# Swapping side chains on a minibinder for a Campylobacter integrase

The starting design was a 74-residue minibinder that laid two helices against a tyrosine-type recombinase/integrase from Campylobacter concisus, possibly just one domain of that protein.

Target sequence: MPADEKSPKDNFSLDELKIVLDTKRLDLRNYMMFALHTGLRLNEIWQLDSKNVGEEDGIKFINVKTAKQKGGVSKYRQIPLHKNIEHLADLKWLEQIKKGKESSDYFGKRLNRHIHKSIPSANVSFHRLRGNFAKAIKDYCLENSLADLTSVLLGHSIDLATDTYAKGVPLKAKKEALKGLEIFNFLIFSASKNFLSQKI

Starting binder: ISGEEMEALKKEKKRLVREIEIALAKGDILYAQLAKVDKGSPEAEKIRDEIQDVPAVLFKLIYELDDVLDEMDN

Predicted complex (target, then binder):
């Protein structure tokens, strides 16, 4: 077997997240933070523009085109924005990245090169941030006796009944499930303290 | 960049650094309050909700400060 075919990537540990996100490369940091707080795939983020951003009942969200599933039919899903990333909602950070004219493929290679250089012993990739998101949501929902909205937020659907259920989940319920992302707040506190110490 | 523009950027940097220091201090106070209540209580949940505003403010401030620092470097 090719070495990668039977060697599934791990989710990042919390320490590994701290290392890769403690960077002055703002394009990479904002992209990784957005992925960590939304669960979106690299190309799902890359395809966002102002038409995908909305607000309903005071809740900012993105309307995301889900990757193809059975039959090649594209679907959309609403992902509320966690409070930590609401300042990224205007997508100016993403527009700035795309001014460089590189493809999403090449930008993805830059992300993974940064991750590998930062934590060379870890079996992770940018895509695994989606796994960290999923576990945080799942753990929070289970610990709080809430419906597990992980599949809804990730856009995982294998049949019509699952799709119908996902479309019926209110934005407010999805926003509540995002409280599970509080476990990632330490990344922001750590970055803030590191910045202050570097000023000296 | 003109000397006046640089001085405006320096003033904005000082403001943002001060705001970060204030937000970190607010976080310390809220976490100290959280430590005084039962972890599963409604009071703990209320304090956790207030705490969540702190990292949101901090990330926004870091984002803004990074823009200021980039402009100062031209």
């Amino acid at each position: 077997m090719p070495a990668d075919e039977k060697s599934p990537k791990d989710n990042f540990s919390l320490d590994e997240l701290k290392i890769v996100l403690d960077t002055k490369r703002l394009d990479l940091r904002n992209y990784m933070m957005f992925a960590l707080h939304t669960g979106l795939r690299l190309n799902e983020i890359w395809q966002l523009d102002s038409k995908n951003v909305g607000e309903e009942d005071g809740i900012k969200f993105i309307n995301v085109k889900t990757a193809k599933q059975k039959g090649g039919v594209s679907k959309y899903r609403q992902i509320p924005l966690h409070k930590n990333i609401e300042h990224l909602a205007d997508l100016k950070w993403l527009e700035q990245i795309k001014k460089g004219k590189e493809s999403s493929d090449y930008f993805g290679k830059r992300l993974n090169r940064h991750i590998h250089k930062s934590i060379p012993s870890a079996n992770v990739s940018f895509h695994r941030l989606r796994g960290n998101f999923a576990k945080a949501i799942k753990d929070y929902c289970l610990e709080n006796s809430l419906a597990d909205l992980t599949s809804v937020l990730l856009g995982h659907s294998i049949d019509l009944a699952t799709d119908t259920y996902a479309k019926g989940v209110p934005l407010k319920a999805k926003k509540e499930a995002l409280k599970g992302l509080e476990i990632f707040n330490f990344l922001i506190f750590s970055a803030s303290k590191n910045f202050l110490s570097q000023k000296i | 960049i003109s000397g006046e523009e640089m001085e405006a950027l320096k003033k904005e940097k000082k403001r943002l650094v001060r705001e970060i220091e204030i937000a970190l201090a607010k976080g310390d106070i809220l976490y100290a309050q959280l430590a005084k209540v039962d972890k599963g209580s409604p009071e703990a949940e209320k304090i956790r909700d207030e705490i969540q505003d702190v990292p949101a403010v901090l990330f926004k401030l870091i984002y803004e400060l990074d823009d200021v620092l980039d402009e100062m470097d031209n």

Helix 2 supplied most of the interface. Its V54, P55 and L58 gathered around target F189, which helix 1 also reached through L24 and Y31. Binder Y63 lay against target N30, H87, L88 and W93, while binder D49, D53 and D66 formed salt bridges with target K179, K83 and R29, respectively.

Every structure and effect on binding here came from computation, not experiment. Each step applied swaps to the running best, initially the starting design.

Step 1. With L24→P, A56→K and L65→R, engagement with the target likely faded sharply. The variant could not be placed reliably. The leucines had covered target F189 and F195, and proline tends to break helices, so both packing and fold may have suffered.

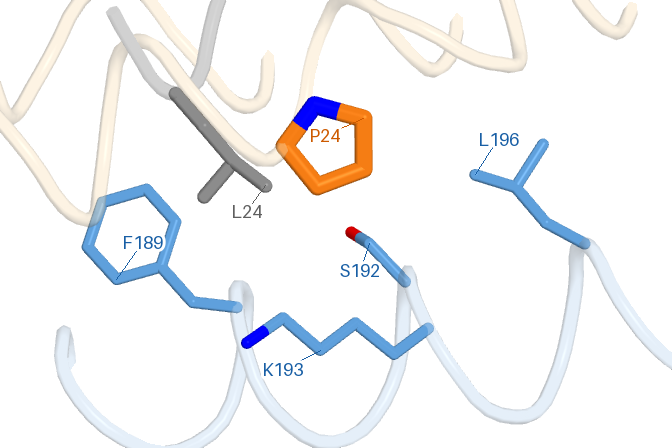
Binder L24→P beside target F189, S192 and K193, with the old side chain gray, the new one orange and target residues blue. Each close-up shows one of several predicted models, with close polar atoms joined by dashes; a bond that most other predictions lack is treated as absent in the text.

Step 2. L58→F and F59→W were thought to leave the binder far less able to bind. No dependable arrangement emerged. L58 had rested on target F189 and S192, and F59 on target M33, H87 and I188, perhaps leaving no room for more bulk.

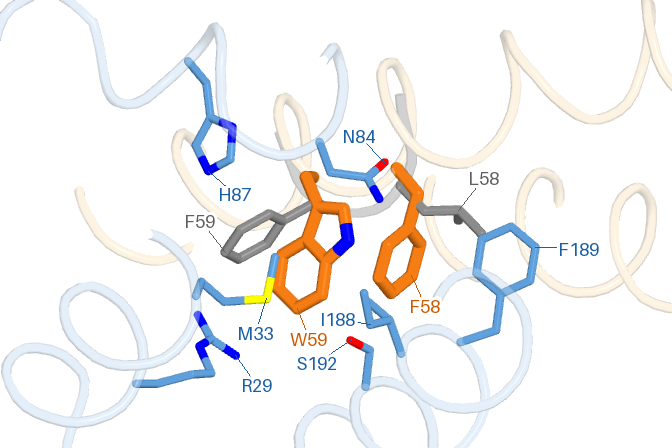
Binder L58→F and F59→W near target M33, H87, I188 and F189.

Step 3. The P55→Y, L58→F and I62→R mutant was expected to bind much less avidly than the running best. Its position was uncertain. All three swaps enlarged side chains facing the target helix from N185 to S192, suggesting crowding.

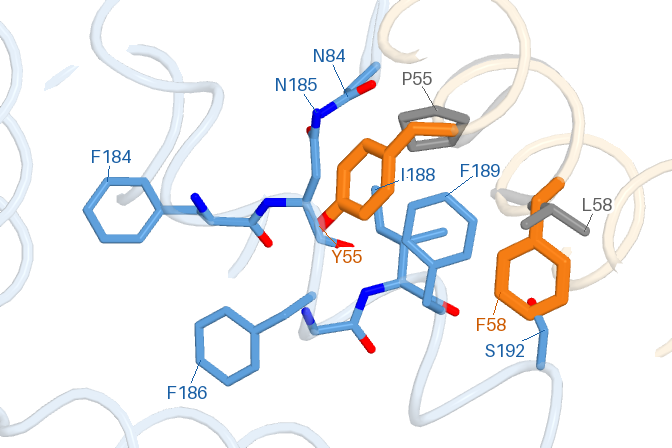
Binder P55→Y and L58→F, overlaid on the earlier pose, near target N185, I188 and F189.

Step 4. Once Y31→D and D66→K were made, the predicted interaction was severely undermined. There was no trustworthy complex to inspect, but the swaps removed a ring from target F189 and reversed the charge paired with target R29. Either could have hurt.

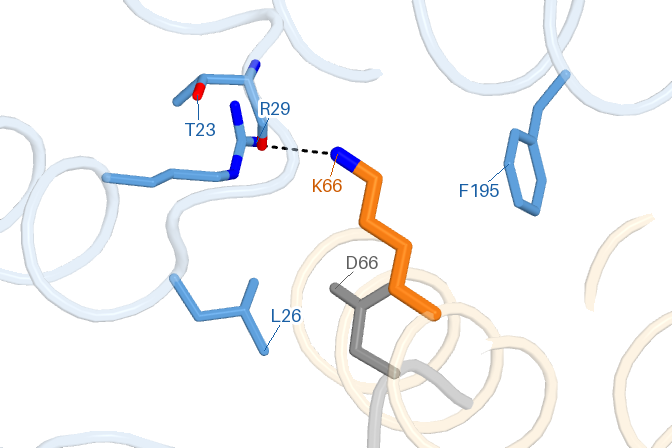
Binder D66→K near target L26 and R29.

Step 5. The short version for Q52→F with K60→Q: likely much worse binding. Binder Q52 had hydrogen-bonded to target N84 and N185, whereas phenylalanine simply leaned on target K83. Binder position 60 still touched target H87, making the lost hydrogen bonds the likelier cause.

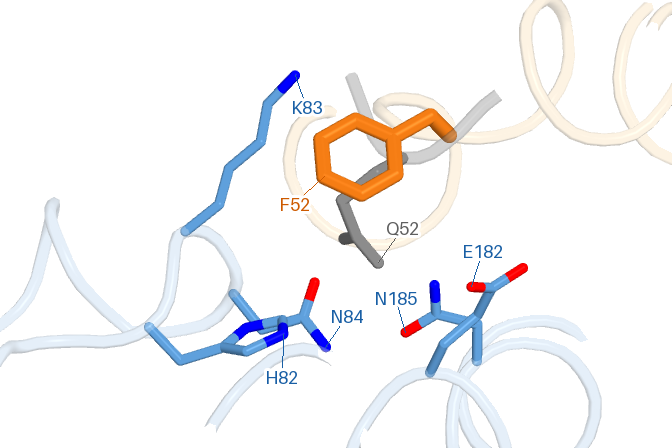
Binder Q52→F near target K83, N84 and N185.

Step 6. With L24→F, D53→N and L58→N, engagement likely fell steeply. No convincing fit was found. Plausible costs were neutralizing the partner of target K83 and putting a polar amide where leucine had covered target F189.

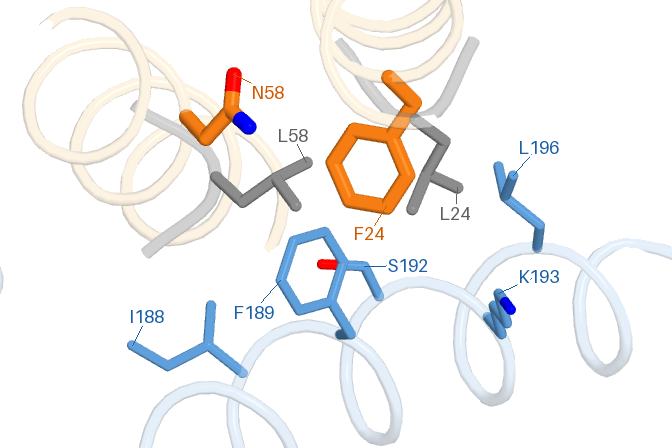
Binder L24→F and L58→N, overlaid on the earlier pose, near target F189, S192 and K193.

Step 7. K36→E and Y63→E were predicted to leave the binder much less able to bind. Binder position 36 had no lasting contact either way. At 63, glutamate only grazed target N30, H87 and L88 and lost W93, suggesting that this patch needed a broad ring.

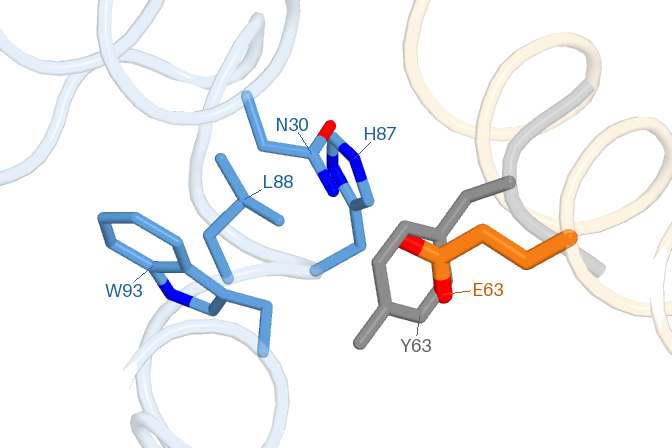
Binder Y63→E near target N30, H87, L88 and W93.

Step 8. The I20→A, A56→V and D66→E mutant was expected to bind far less avidly than the running best. The original residues had touched target L196, K83 and R29, among others. Without a reliable placement, the contacts could not explain why such modest swaps cost so much.

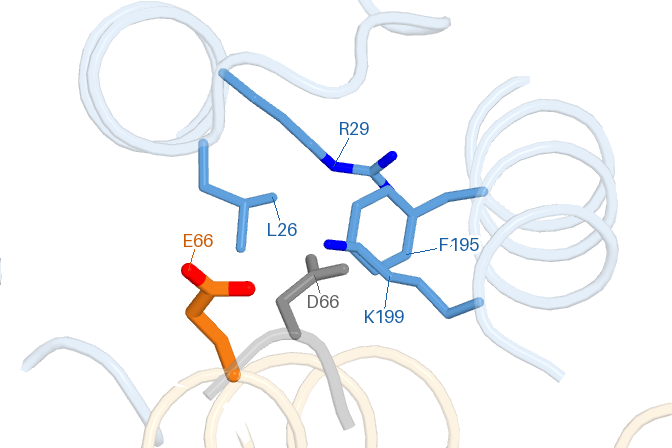
Binder D66→E near target L26, R29 and F195.

Step 9. Once Y31→R and F59→L were made, the modelled interaction was greatly weakened. Leucine kept the phenylalanine's partners. Arginine still lay on target F189 but brought positive charge close to target K193, so repulsion may have contributed.

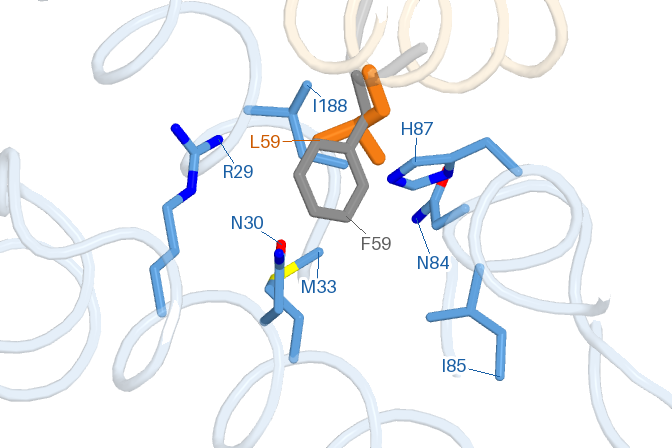
Binder F59→L near target M33, N84, H87 and I188.

Step 10. The short version for F59→A with L61→A: likely better binding. Binder A59 only brushed target M33, N84 and H87, and position 61 had no stable contact before or after. Helix 1, however, gained ground: V17 met target L196, D28 paired with target K193, and Y31 hydrogen-bonded to the backbone of target F186. Removing bulk may have let the binder settle differently, even though its Q52 lost hydrogen bonds. Both swaps were carried forward.

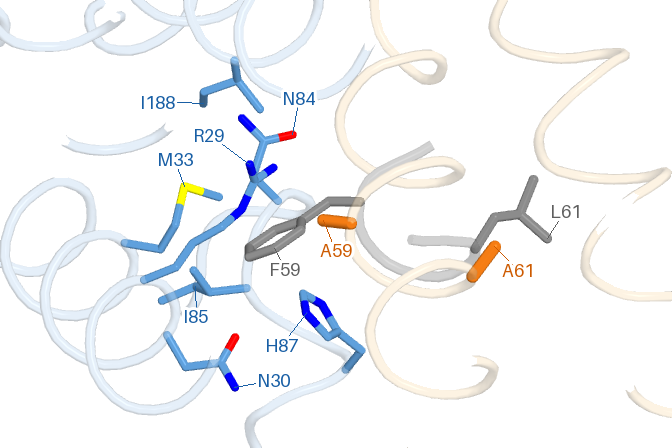
Binder F59→A and L61→A, with target M33, N84, H87 and I188.

Step 11. With Y31→F, Q52→M and D53→Q, engagement likely dropped far below the new running best. Lacking its hydroxyl, binder residue 31 lost hydrogen bonds to the target backbone at N185 and F186. Methionine gave up a hydrogen bond to target K83, and the salt bridge from binder position 53 became a hydrogen bond. These polar losses probably added up.

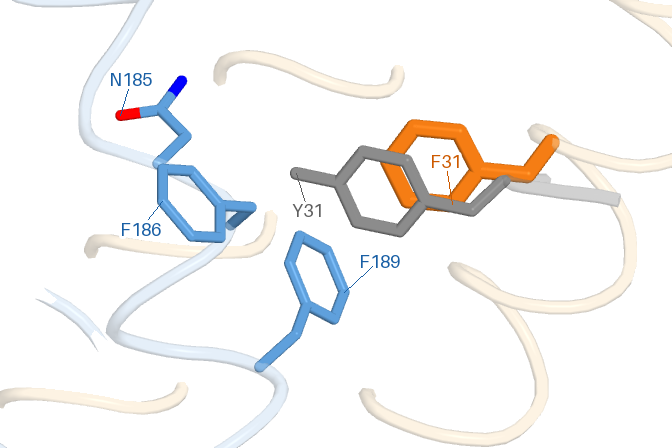
Binder Y31→F near target N185, F186 and F189.

Step 12. D53→V, K60→E and Y63→E were thought to leave the binder far less able to bind. Where it sat was unclear. Losing both the salt bridge to target K83 and the ring against target H87, L88 and W93 could account for that.

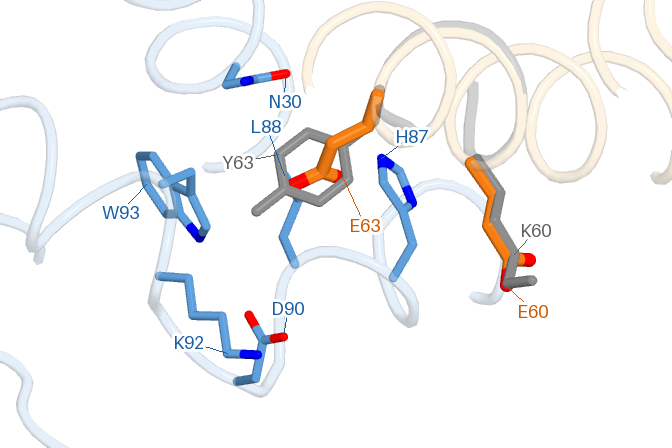
Binder K60→E and Y63→E, overlaid on the earlier pose, near target H87, D90 and W93.

Step 13. The K13→R, D28→E and Y63→H mutant was expected to bind much less avidly than the running best. Binder position 13 was peripheral, and E28 kept the bridge to target K193. Histidine held target H87 but lost L88 and W93, including the hydrogen bond to the W93 backbone, making the smaller ring the main suspect.

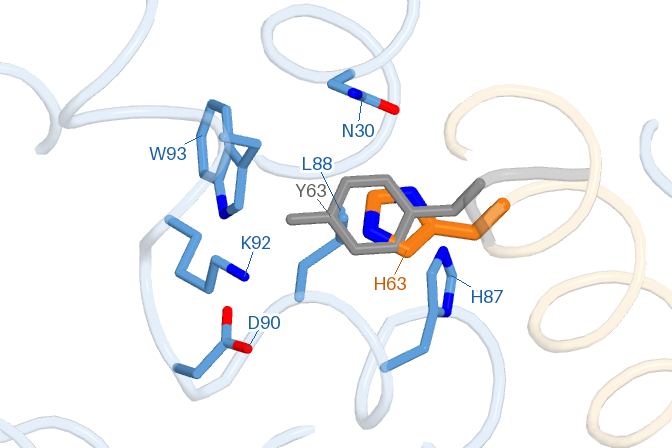
Binder Y63→H near target H87, L88 and W93.

Step 14. Once K14→R, V54→A and P55→A were made, the predicted interaction was strengthened. Binder R14 made no lasting contact, but both alanines touched target F189. Binder I51 joined them, while binder E45 and D49 gained salt bridges to target K179. Smaller, helix-friendly residues may have allowed a closer fit, though no swap was tested alone. All three were carried forward.

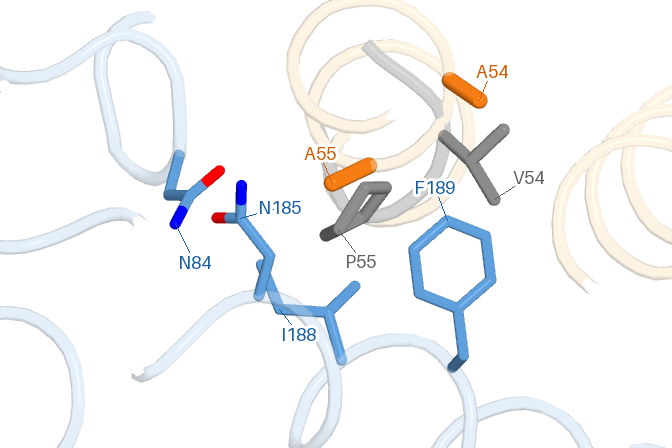
Binder V54→A and P55→A near target N185, I188 and F189.

Step 15. The short version for I51→R with A59→R: likely far worse binding. No credible complex emerged. The replaced residues had rested on target F189 and I188, hydrophobic surfaces probably ill suited to long, charged side chains.

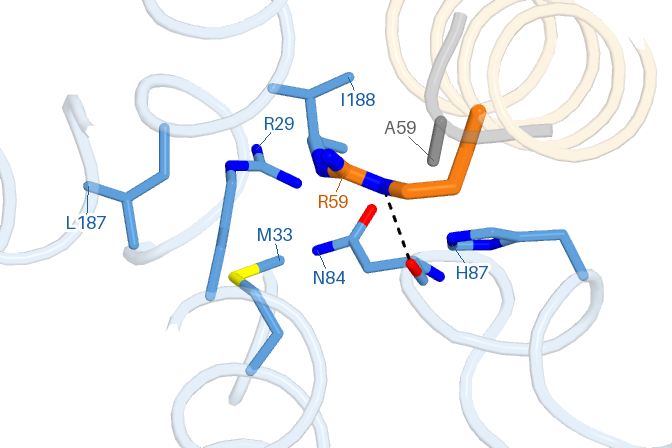
Binder A59→R near target R29, M33, H87 and I188.

Step 16. With Y31→L, D53→E and D66→K, engagement likely faded. Binder E53 kept the bridge to target K83, and K66 still touched target L26. Leucine, however, lost tyrosine's hold on target F186 and F189, which seemed the clearest cost.

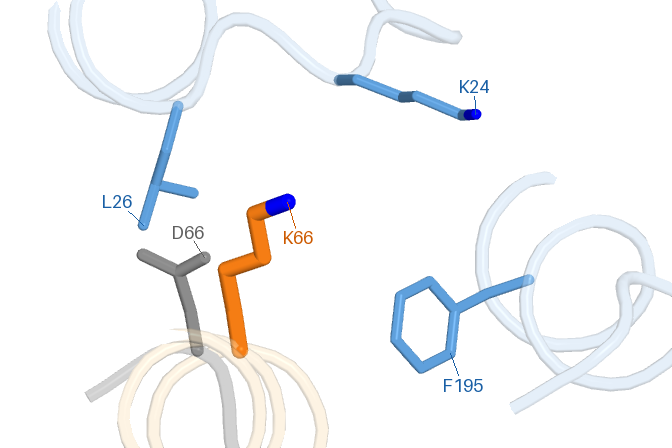
Binder D66→K near target K24, L26 and F195.

Step 17. E21→N and Q52→H were predicted to leave the binder much less able to bind. Binder position 21 skimmed target L196 either way. Histidine lay against target H82 and K83 without glutamine's hydrogen bonds to target H82, N84 and N185. The bridges to target K179 also vanished, suggesting that Q52 had helped seat helix 2.

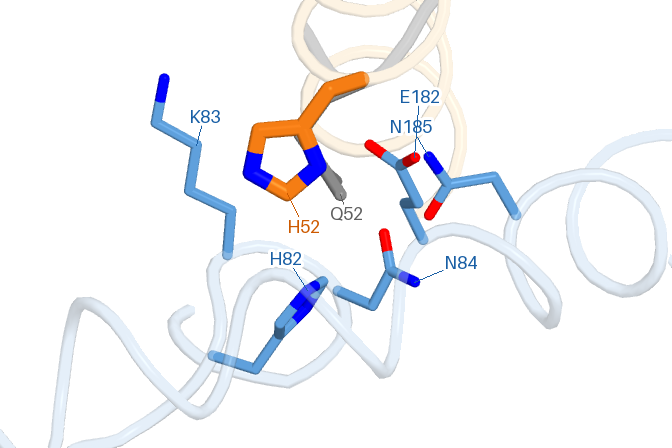
Binder Q52→H near target H82, K83, N84 and N185.

The overall best came from step 14 and carried K14→R, V54→A, P55→A, F59→A and L61→A. It was predicted to bind far better than the start, with a confidently modelled interface.

Final binder: ISGEEMEALKKEKRRLVREIEIALAKGDILYAQLAKVDKGSPEAEKIRDEIQDAAAVLAKAIYELDDVLDEMDN

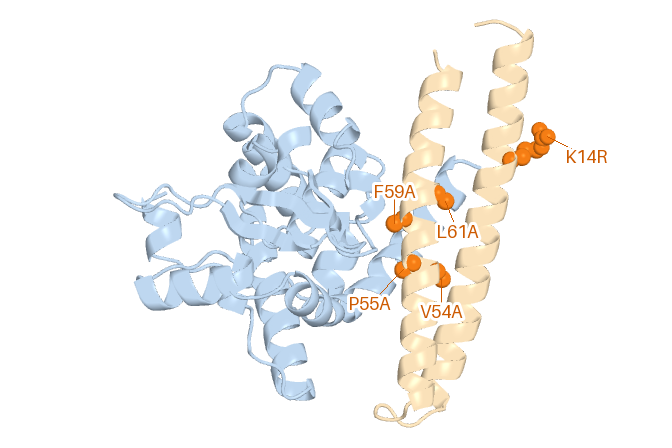
The whole final complex, with the target pale blue, the binder pale orange and side chains that differ from the start as orange spheres.

What did this target want? The predictions favored hydrophobic cover around target I188 and F189, supplied by binder L24, Y31, I51 and L58 alongside small residues at 54, 55 and 59. Those alanines arrived in groups of swaps, so their individual worth remained unresolved. Binder V17 and I20 extended the cover to target L196.

They also favored tyrosines at binder positions 31 and 63, each combining ring packing with a hydrogen bond to the target backbone, and a hydrogen-bonding glutamine at 52. Acidic side chains met the target's lysines: binder D28 at K193, E45 and D49 at K179, and D53 at K83.

The predictions argued against combinations that added bulk or charge at binder positions 51, 55, 58, 59 and 62, put proline into helix 1, neutralized D53, or replaced Y31, Q52 or Y63.